Researcher: The target is an HD domain-containing protein, possibly just one domain of it. Its site spans several helices and neighbouring loops, and our binder is a helical minibinder of 72 residues.

Target sequence: MELRSVEELMELLYAGRHQHALRTAALLRRRRPADKELQVAGLVHGIGPVLSPADEPGRALGAAEAVRALLGERVFHLVRGYGDLTDPVDDDLLRLRQAAEESRTAGFNAGVLEDWRTVLELVAARHSRLGAVD

Starting binder: SDRAFEIFAEMVLELDSPEEQLAFLRDRLAESEEDLEALEESGRNAGSDKRRIRLVIERLKELIAEIEAVAA

Predicted starting complex, target first:
């Protein structure tokens, strides 16, 4: 599926592992505060199981394709690479995987998803207009 | 907009059996209930997130009940 708005994406995020997504994004914001695309990739990295409940080949690609038009090519590659263990690992993908792993053991409330709406809208506004190609 | 949840529900129903469908949904429900409890304990104003998660919980319960009724 292809997400058409930040609101649709937020609906999926509420159906997924809500606190895990927030903790991952918050960790990336702490470590790379200027890199909003990386933080957003952390926020959405876990939507694969929500979109494809069966653990099949192509789950990572499906999750990445779902966000590609809305959030751009860099978020696409990070989401795909996170879910596909055979992809080459770069520094940003390593940062994402480390933050996601650390968030699994974090016990703190990482805030609310509504606080991320503005960041999602900014990334979407910048990249969906610039990166929308077949 | 319910498009995202409707697509989610369609994907769940593509799982091979009612038992797989229920197991997946019950896991999602447990996670959503834990997230709601964490928000309630935080003392932070999270009314919008609480409302949205409560809606997800209700939709999950409805889908579980529908599958249980057919499988009975």
């Amino acid at each position: 599926m292809e997400l058409r708005s930040v609101e649709e994406l937020m609906e999926l995020l509420y159906a997924g592992r809500h606190q895990h997504a927030l903790r991952t994004a918050a960790l990336l914001r702490r470590r790379r505060p200027a890199d909003k695309e990386l933080q957003v990739a952390g926020l959405v990295h876990g939507i694969g199981p929500v979109l494809s409940p069966a653990d099949e080949p192509g789950r990572a690609l499906g999750a990445a394709e779902a966000v590609r038009a809305l959030l751009g090519e860099r978020v696409f590659h990070l989401v795909r690479g996170y879910g596909d263990l055979t992809d080459p690992v770069d520094d940003d993908l390593l940062r994402l995987r480390q933050a996601a792993e650390e968030s699994r053991t974090a016990g703190f409330n990482a805030g609310v998803l509504e606080d991320w709406r503005t960041v999602l809208e900014l990334v979407a506004a910048r990249h969906s207009r610039l990166g929308a190609v077949d | 907009s319910d498009r995202a949840f409707e697509i989610f529900a369609e994907m769940v129903l593509e799982l091979d059996s009612p038992e797989e469908q229920l197991a997946f949904l019950r896991d999602r429900l447990a996670e959503s209930e834990e997230d709601l409890e964490a928000l309630e304990e935080s003392g932070r104003n999270a009314g919008s997130d609480k409302r949205r998660i409560r809606l997800v919980i209700e939709r999950l319960k409805e889908l579980i009940a529908e599958i249980e009724a057919v499988a009975a």

Modeller: Every structure and binding effect here is predicted by a model, with none measured in a laboratory.

Researcher: What does D49->T do, in the binder's third helix?

Modeller: Predicted affinity decreases. The aspartate hydrogen-bonds to target Y14 and H18 and to the backbone of L113 and E114. With threonine, the model cannot place the binder reliably, probably because one hydroxyl cannot replace a carboxylate serving so many partners.

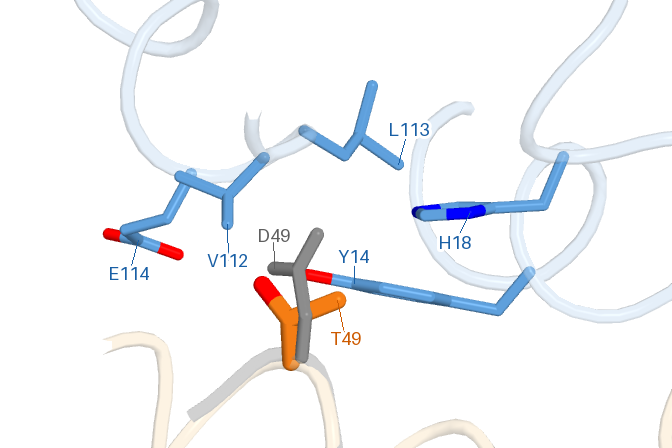
D49->T laid onto the earlier pose near target Y14, H18, V112, L113 and E114, with the old side chain gray, the new orange and target residues blue. Only one of the repeated predictions is pictured each time, with dashes for its possible hydrogen bonds; the discussion ignores those that don't recur across predictions.

Researcher: And R44->Y, in the loop before that helix?

Modeller: Predicted affinity is about unchanged. Tyrosine gives up the salt bridge to target D115, keeps touching G111 and adds N109, so the bridge seems replaceable. We keep arginine.

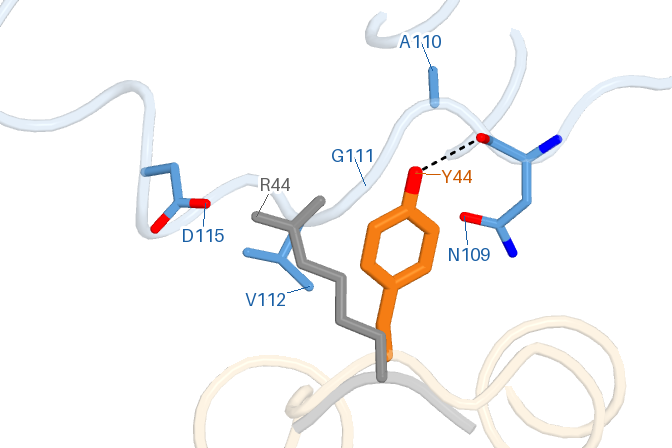
R44->Y beside target N109 to V112 and D115.

Researcher: What about I53->T, in the third helix?

Modeller: It comes out ahead in the prediction and becomes the current lead. Both side chains rest against target H18. Elsewhere, binder S48 gains contact with target E114, while binder A4 loses target L12. A smaller, polar neighbour may suit the histidine, though no new hydrogen bond appears.

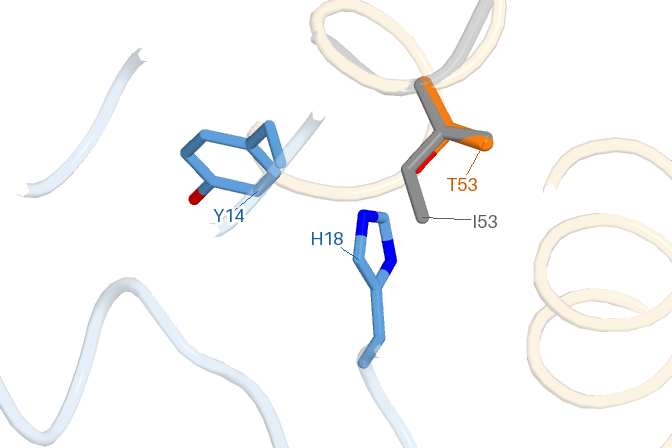
I53->T with target Y14 and H18.

Researcher: One turn along, how does V56->Q fare?

Modeller: The mutant is predicted to bind worse. Valine sits against target Y14 and A15, whereas glutamine leaves the binder's placement uncertain. A long polar side chain probably fits poorly on this small hydrophobic patch.

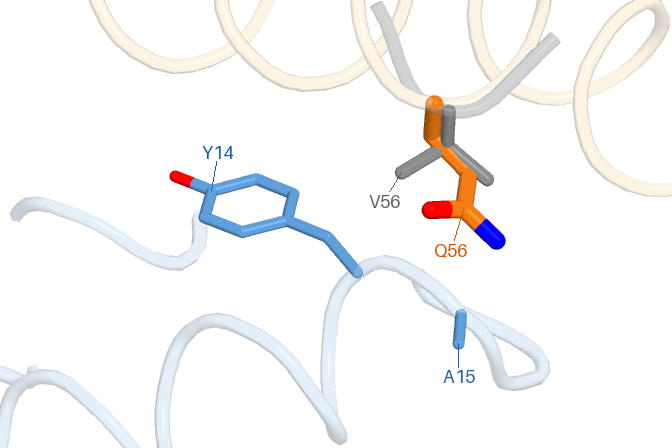
V56->Q with target Y14 and A15.

Researcher: What happens with L39->F, in the second helix?

Modeller: The predicted effect is negative. Leucine only grazes target V112, and phenylalanine yields no dependable complex. The ring may crowd the interface or disturb the binder's own packing.

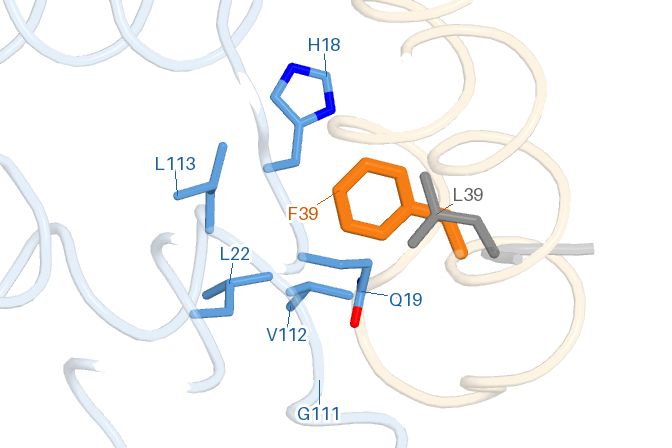
L39->F near target H18, Q19, L22 and G111 to L113.

Researcher: And E41->P, late in that helix?

Modeller: The prediction hardly moves, so glutamate stays. Neither residue touches the target consistently, although the backbone of binder A38 gains a hydrogen bond to target N109. Proline often disrupts helices but may be tolerated this near the end.

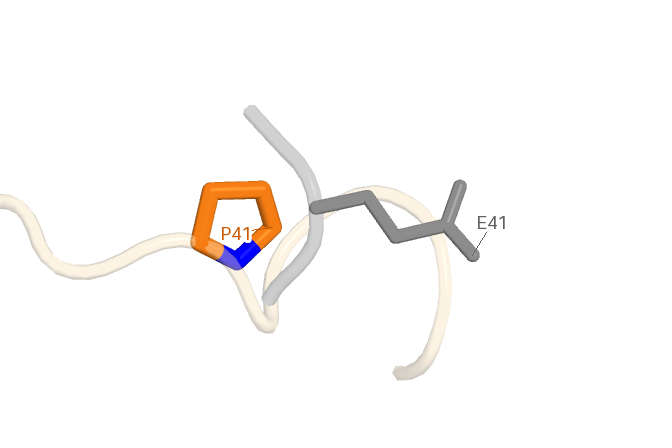
E41->P, with the old binder laid onto the new pose and no target residue close enough to draw.

Researcher: How does E31->L compare, in the middle of the second helix?

Modeller: It comes out level in the prediction and is not kept. Glutamate forms a salt bridge with target R17 and lies against it. Leucine retains only the packing, which suggests the bridge adds little.

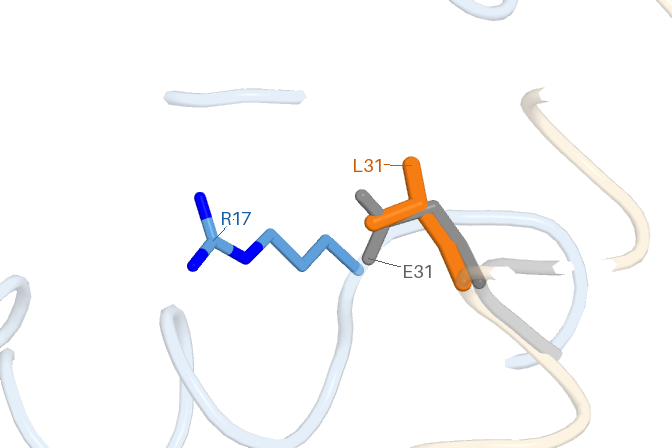
E31->L with target R17.

Researcher: In the first helix, what does M11->F do?

Modeller: Predicted affinity decreases. Methionine nestles against target L51 and P53, but with phenylalanine the model settles on no clear arrangement. A flexible chain may follow this surface better than a rigid ring.

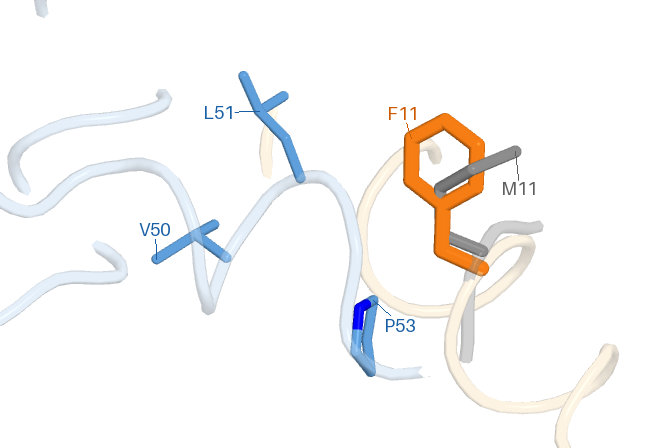
M11->F near target V50, L51 and P53.

Researcher: And next door, V12->L?

Modeller: The predicted effect is neutral, and valine stays. It brushes target P53, while leucine makes no lasting contact. Gains and losses elsewhere, mostly along the first helix, may cancel out.

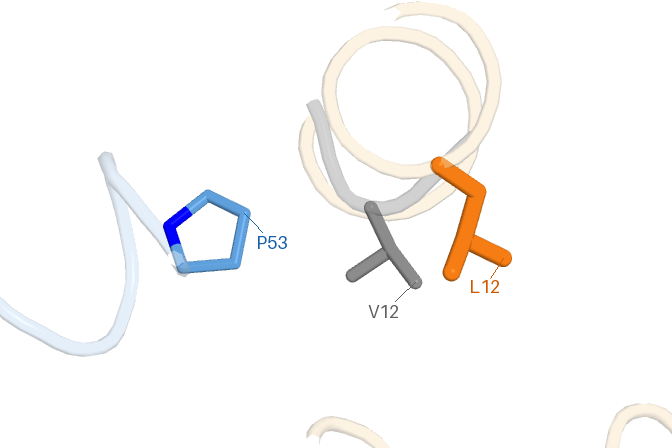
V12->L with target P53.

Researcher: What about D49->S?

Modeller: This mutant is predicted to bind far worse. Aspartate bonds to target Y14 and the L113 and E114 backbone, and serine gives no trustworthy binding geometry. As with threonine, a short, neutral hydroxyl seems unable to sustain that network, even though it removes a negative charge near target E114.

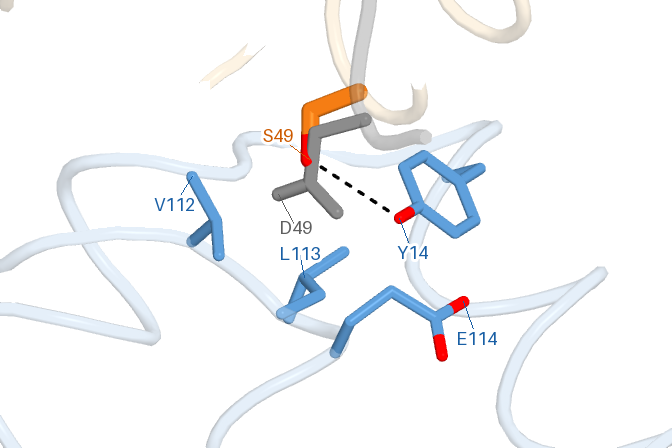
D49->S near target Y14, V112, L113 and E114.

Researcher: At the binder's N-terminus, what does D2->G do?

Modeller: Predicted affinity increases greatly, and this becomes the current lead, carrying T53 along. Aspartate scarcely reaches target E11, whereas glycine hydrogen-bonds to it through the backbone. Removing a negative charge and freeing the backbone probably lets the terminus approach that glutamate. The gain comes despite binder E31 losing its salt bridge with target R17.

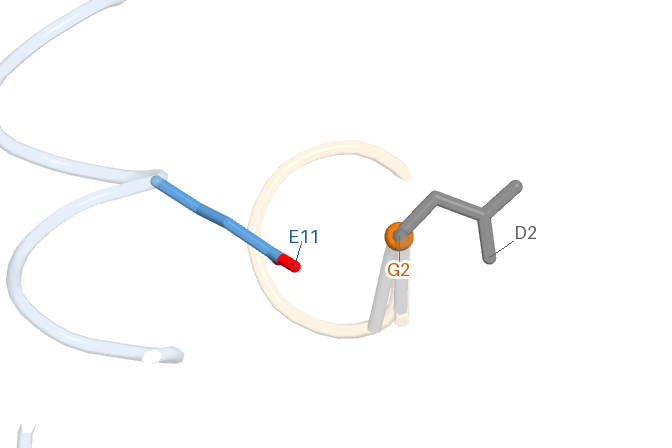
D2->G with target E11.

Researcher: Back in the second helix, how does D35->Q do?

Modeller: It comes out behind in the prediction. Glutamine still touches target H18 but loses aspartate's hydrogen bond to that residue's backbone, even as binder E31 regains its bridge. The short carboxylate probably has the reach and charge this bond needs.

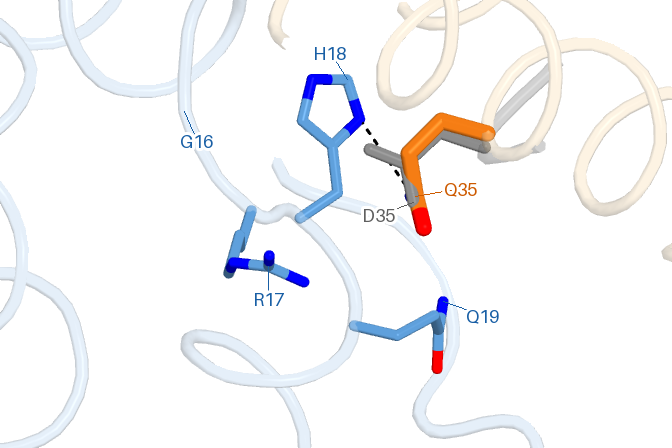
D35->Q beside target G16 to Q19.

Researcher: And E31->R?

Modeller: The predicted effect is strongly negative. Arginine still lies against target R17, but now two positive charges meet. Since neutral leucine was tolerated, repulsion is a likelier cause than loss of the acid. Elsewhere, binder R44 gains a bridge to target D115, and binder R3 loses a hydrogen bond to the target's E2 backbone.

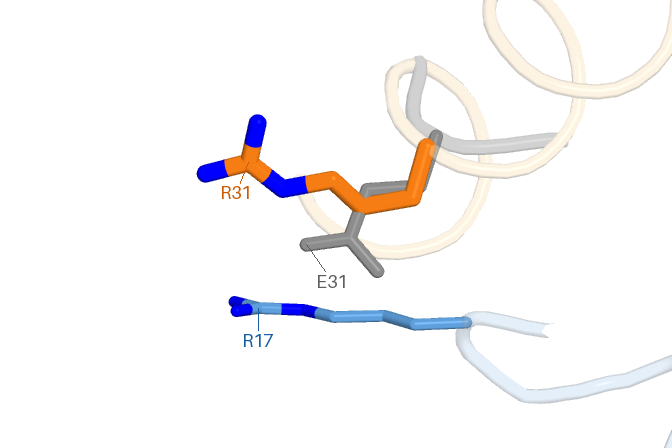
E31->R with target R17.

Researcher: What does F24->W change, earlier in that helix?

Modeller: Predicted affinity holds steady, so phenylalanine remains. Either ring rests on target P53, and binder V12 now joins in. Aromatic rings pair well with proline, but the larger one brings no evident advantage.

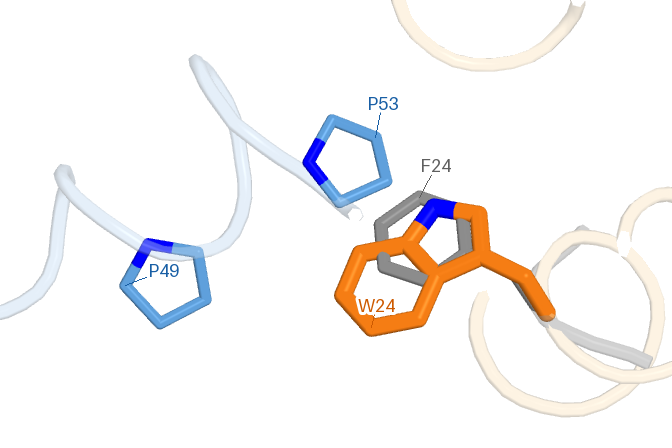
F24->W near target P49 and P53.

Researcher: How about D49->E?

Modeller: It falls far behind in the prediction. The model no longer finds a convincing way to dock the binder, so aspartate's bonds to target Y14, L113 and E114 have no clear replacement. Glutamate keeps the charge but adds a carbon. Together with threonine and serine, this suggests the site needs a carboxylate at exactly aspartate's reach.

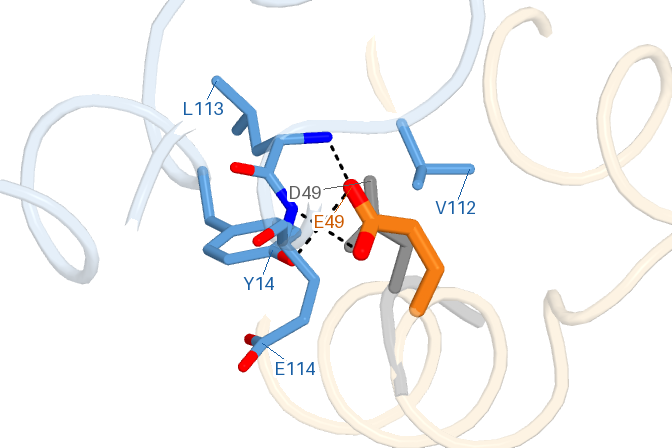
D49->E near target Y14, V112, L113 and E114.

Researcher: And R28->K, in the second helix?

Modeller: The mutant is predicted to bind worse. In the current lead, arginine hydrogen-bonds to the backbone of target A15 and G16, while lysine only skims those residues and V50. Arginine's broad guanidinium can serve several carbonyls at once, which probably matters more than charge alone.

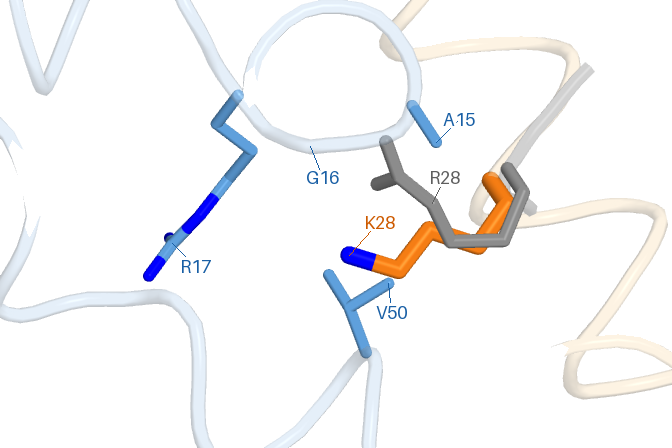
R28->K near target A15, G16, R17 and V50.

Researcher: What does A4->G do, early in the first helix?

Modeller: Predicted affinity decreases. Alanine lightly touches target M1, E8, E11 and L12. Glycine makes a backbone hydrogen bond to E11, and more contacts appear elsewhere than vanish, so the contacts don't explain the drop. Glycine may destabilise the helix, a cost it would not carry in the loop at position 2.

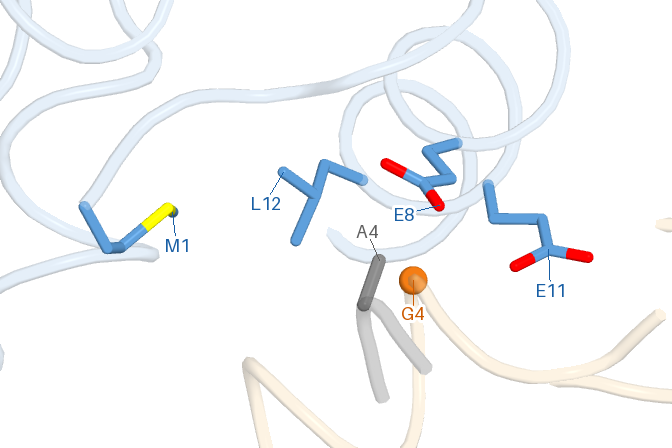
A4->G near target M1, E8, E11 and L12.

Researcher: What about E31->D?

Modeller: The prediction is essentially a tie, and glutamate stays. Aspartate keeps the contact with target R17 and restores the salt bridge. As with leucine, the bridge seems to make little difference.

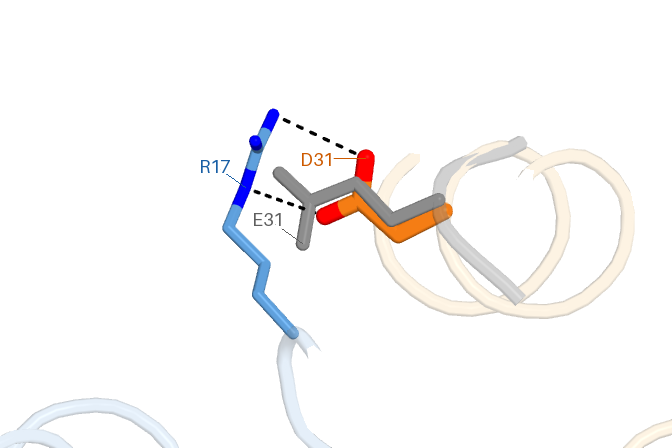
E31->D with target R17.

Researcher: And R52->N, in the third helix?

Modeller: The predicted effect is positive, making this the current lead. Arginine forms a salt bridge with target E7 but also sits near positively charged target R117. Asparagine drops both interactions and stays against target Y14, while binder E31 recovers its bridge. Relief from repulsion may outweigh the lost ion pair.

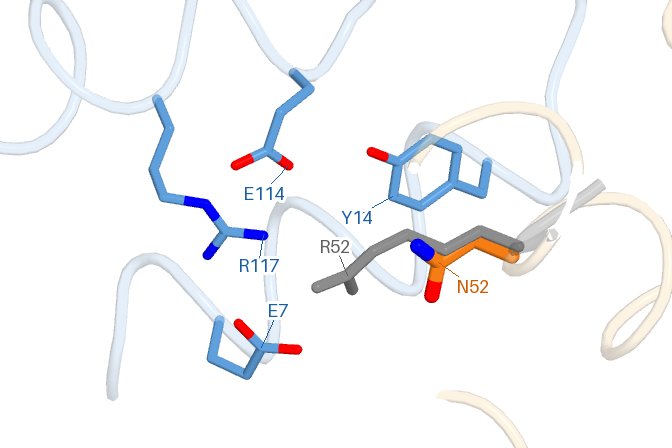
R52->N near target E7, Y14, E114 and R117.

Researcher: Which design is best overall?

Modeller: The one carrying D2->G + R52->N + I53->T. It is predicted to bind far better than the start, with a confidently modelled interface.

Final binder: SGRAFEIFAEMVLELDSPEEQLAFLRDRLAESEEDLEALEESGRNAGSDKRNTRLVIERLKELIAEIEAVAA

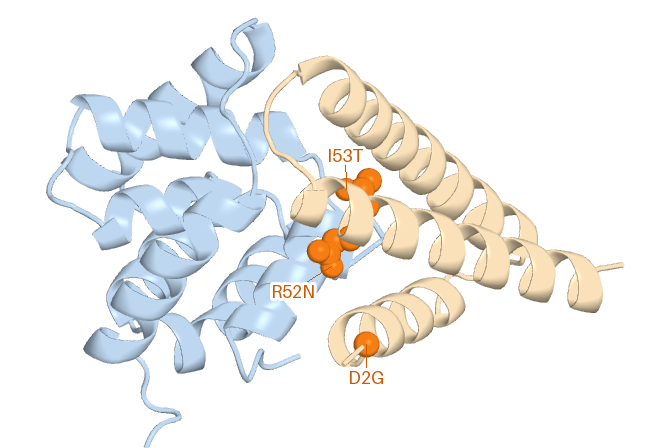
The whole final complex, with the target pale blue, the binder pale orange and side chains that differ from the start as orange spheres.

Researcher: So what does this target want from a binder?

Modeller: The predictions favor short, well-placed polar groups facing the target's backbone. Binder D49 appears central, bonding to target Y14, L113 and E114, and neither hydroxyl side chains nor glutamate can stand in. Binder D35 serves the backbone of target H18, and binder R28 that of target A15. Glutamine and lysine, respectively, are poorer substitutes.

Around target Y14, A15 and H18, they favor compact side chains: neutral N52, polar T53 and hydrophobic V56. The target's V50 and P53 take hydrophobic cover from binder F8, M11, L15 and F24, with methionine preferred to phenylalanine at 11 and either tested ring accepted at 24. Near target E11, glycine is favored in the loop at binder position 2, but alanine in the helix at 4.

The predictions argue against positive charge at binder position 31, facing target R17, and probably at 52, near target R117. They also disfavor phenylalanine at 39 and glutamine at 56. Exposed salt bridges appear optional here, so avoiding like-charge clashes and preserving the close-fitting hydrogen bonds should come first.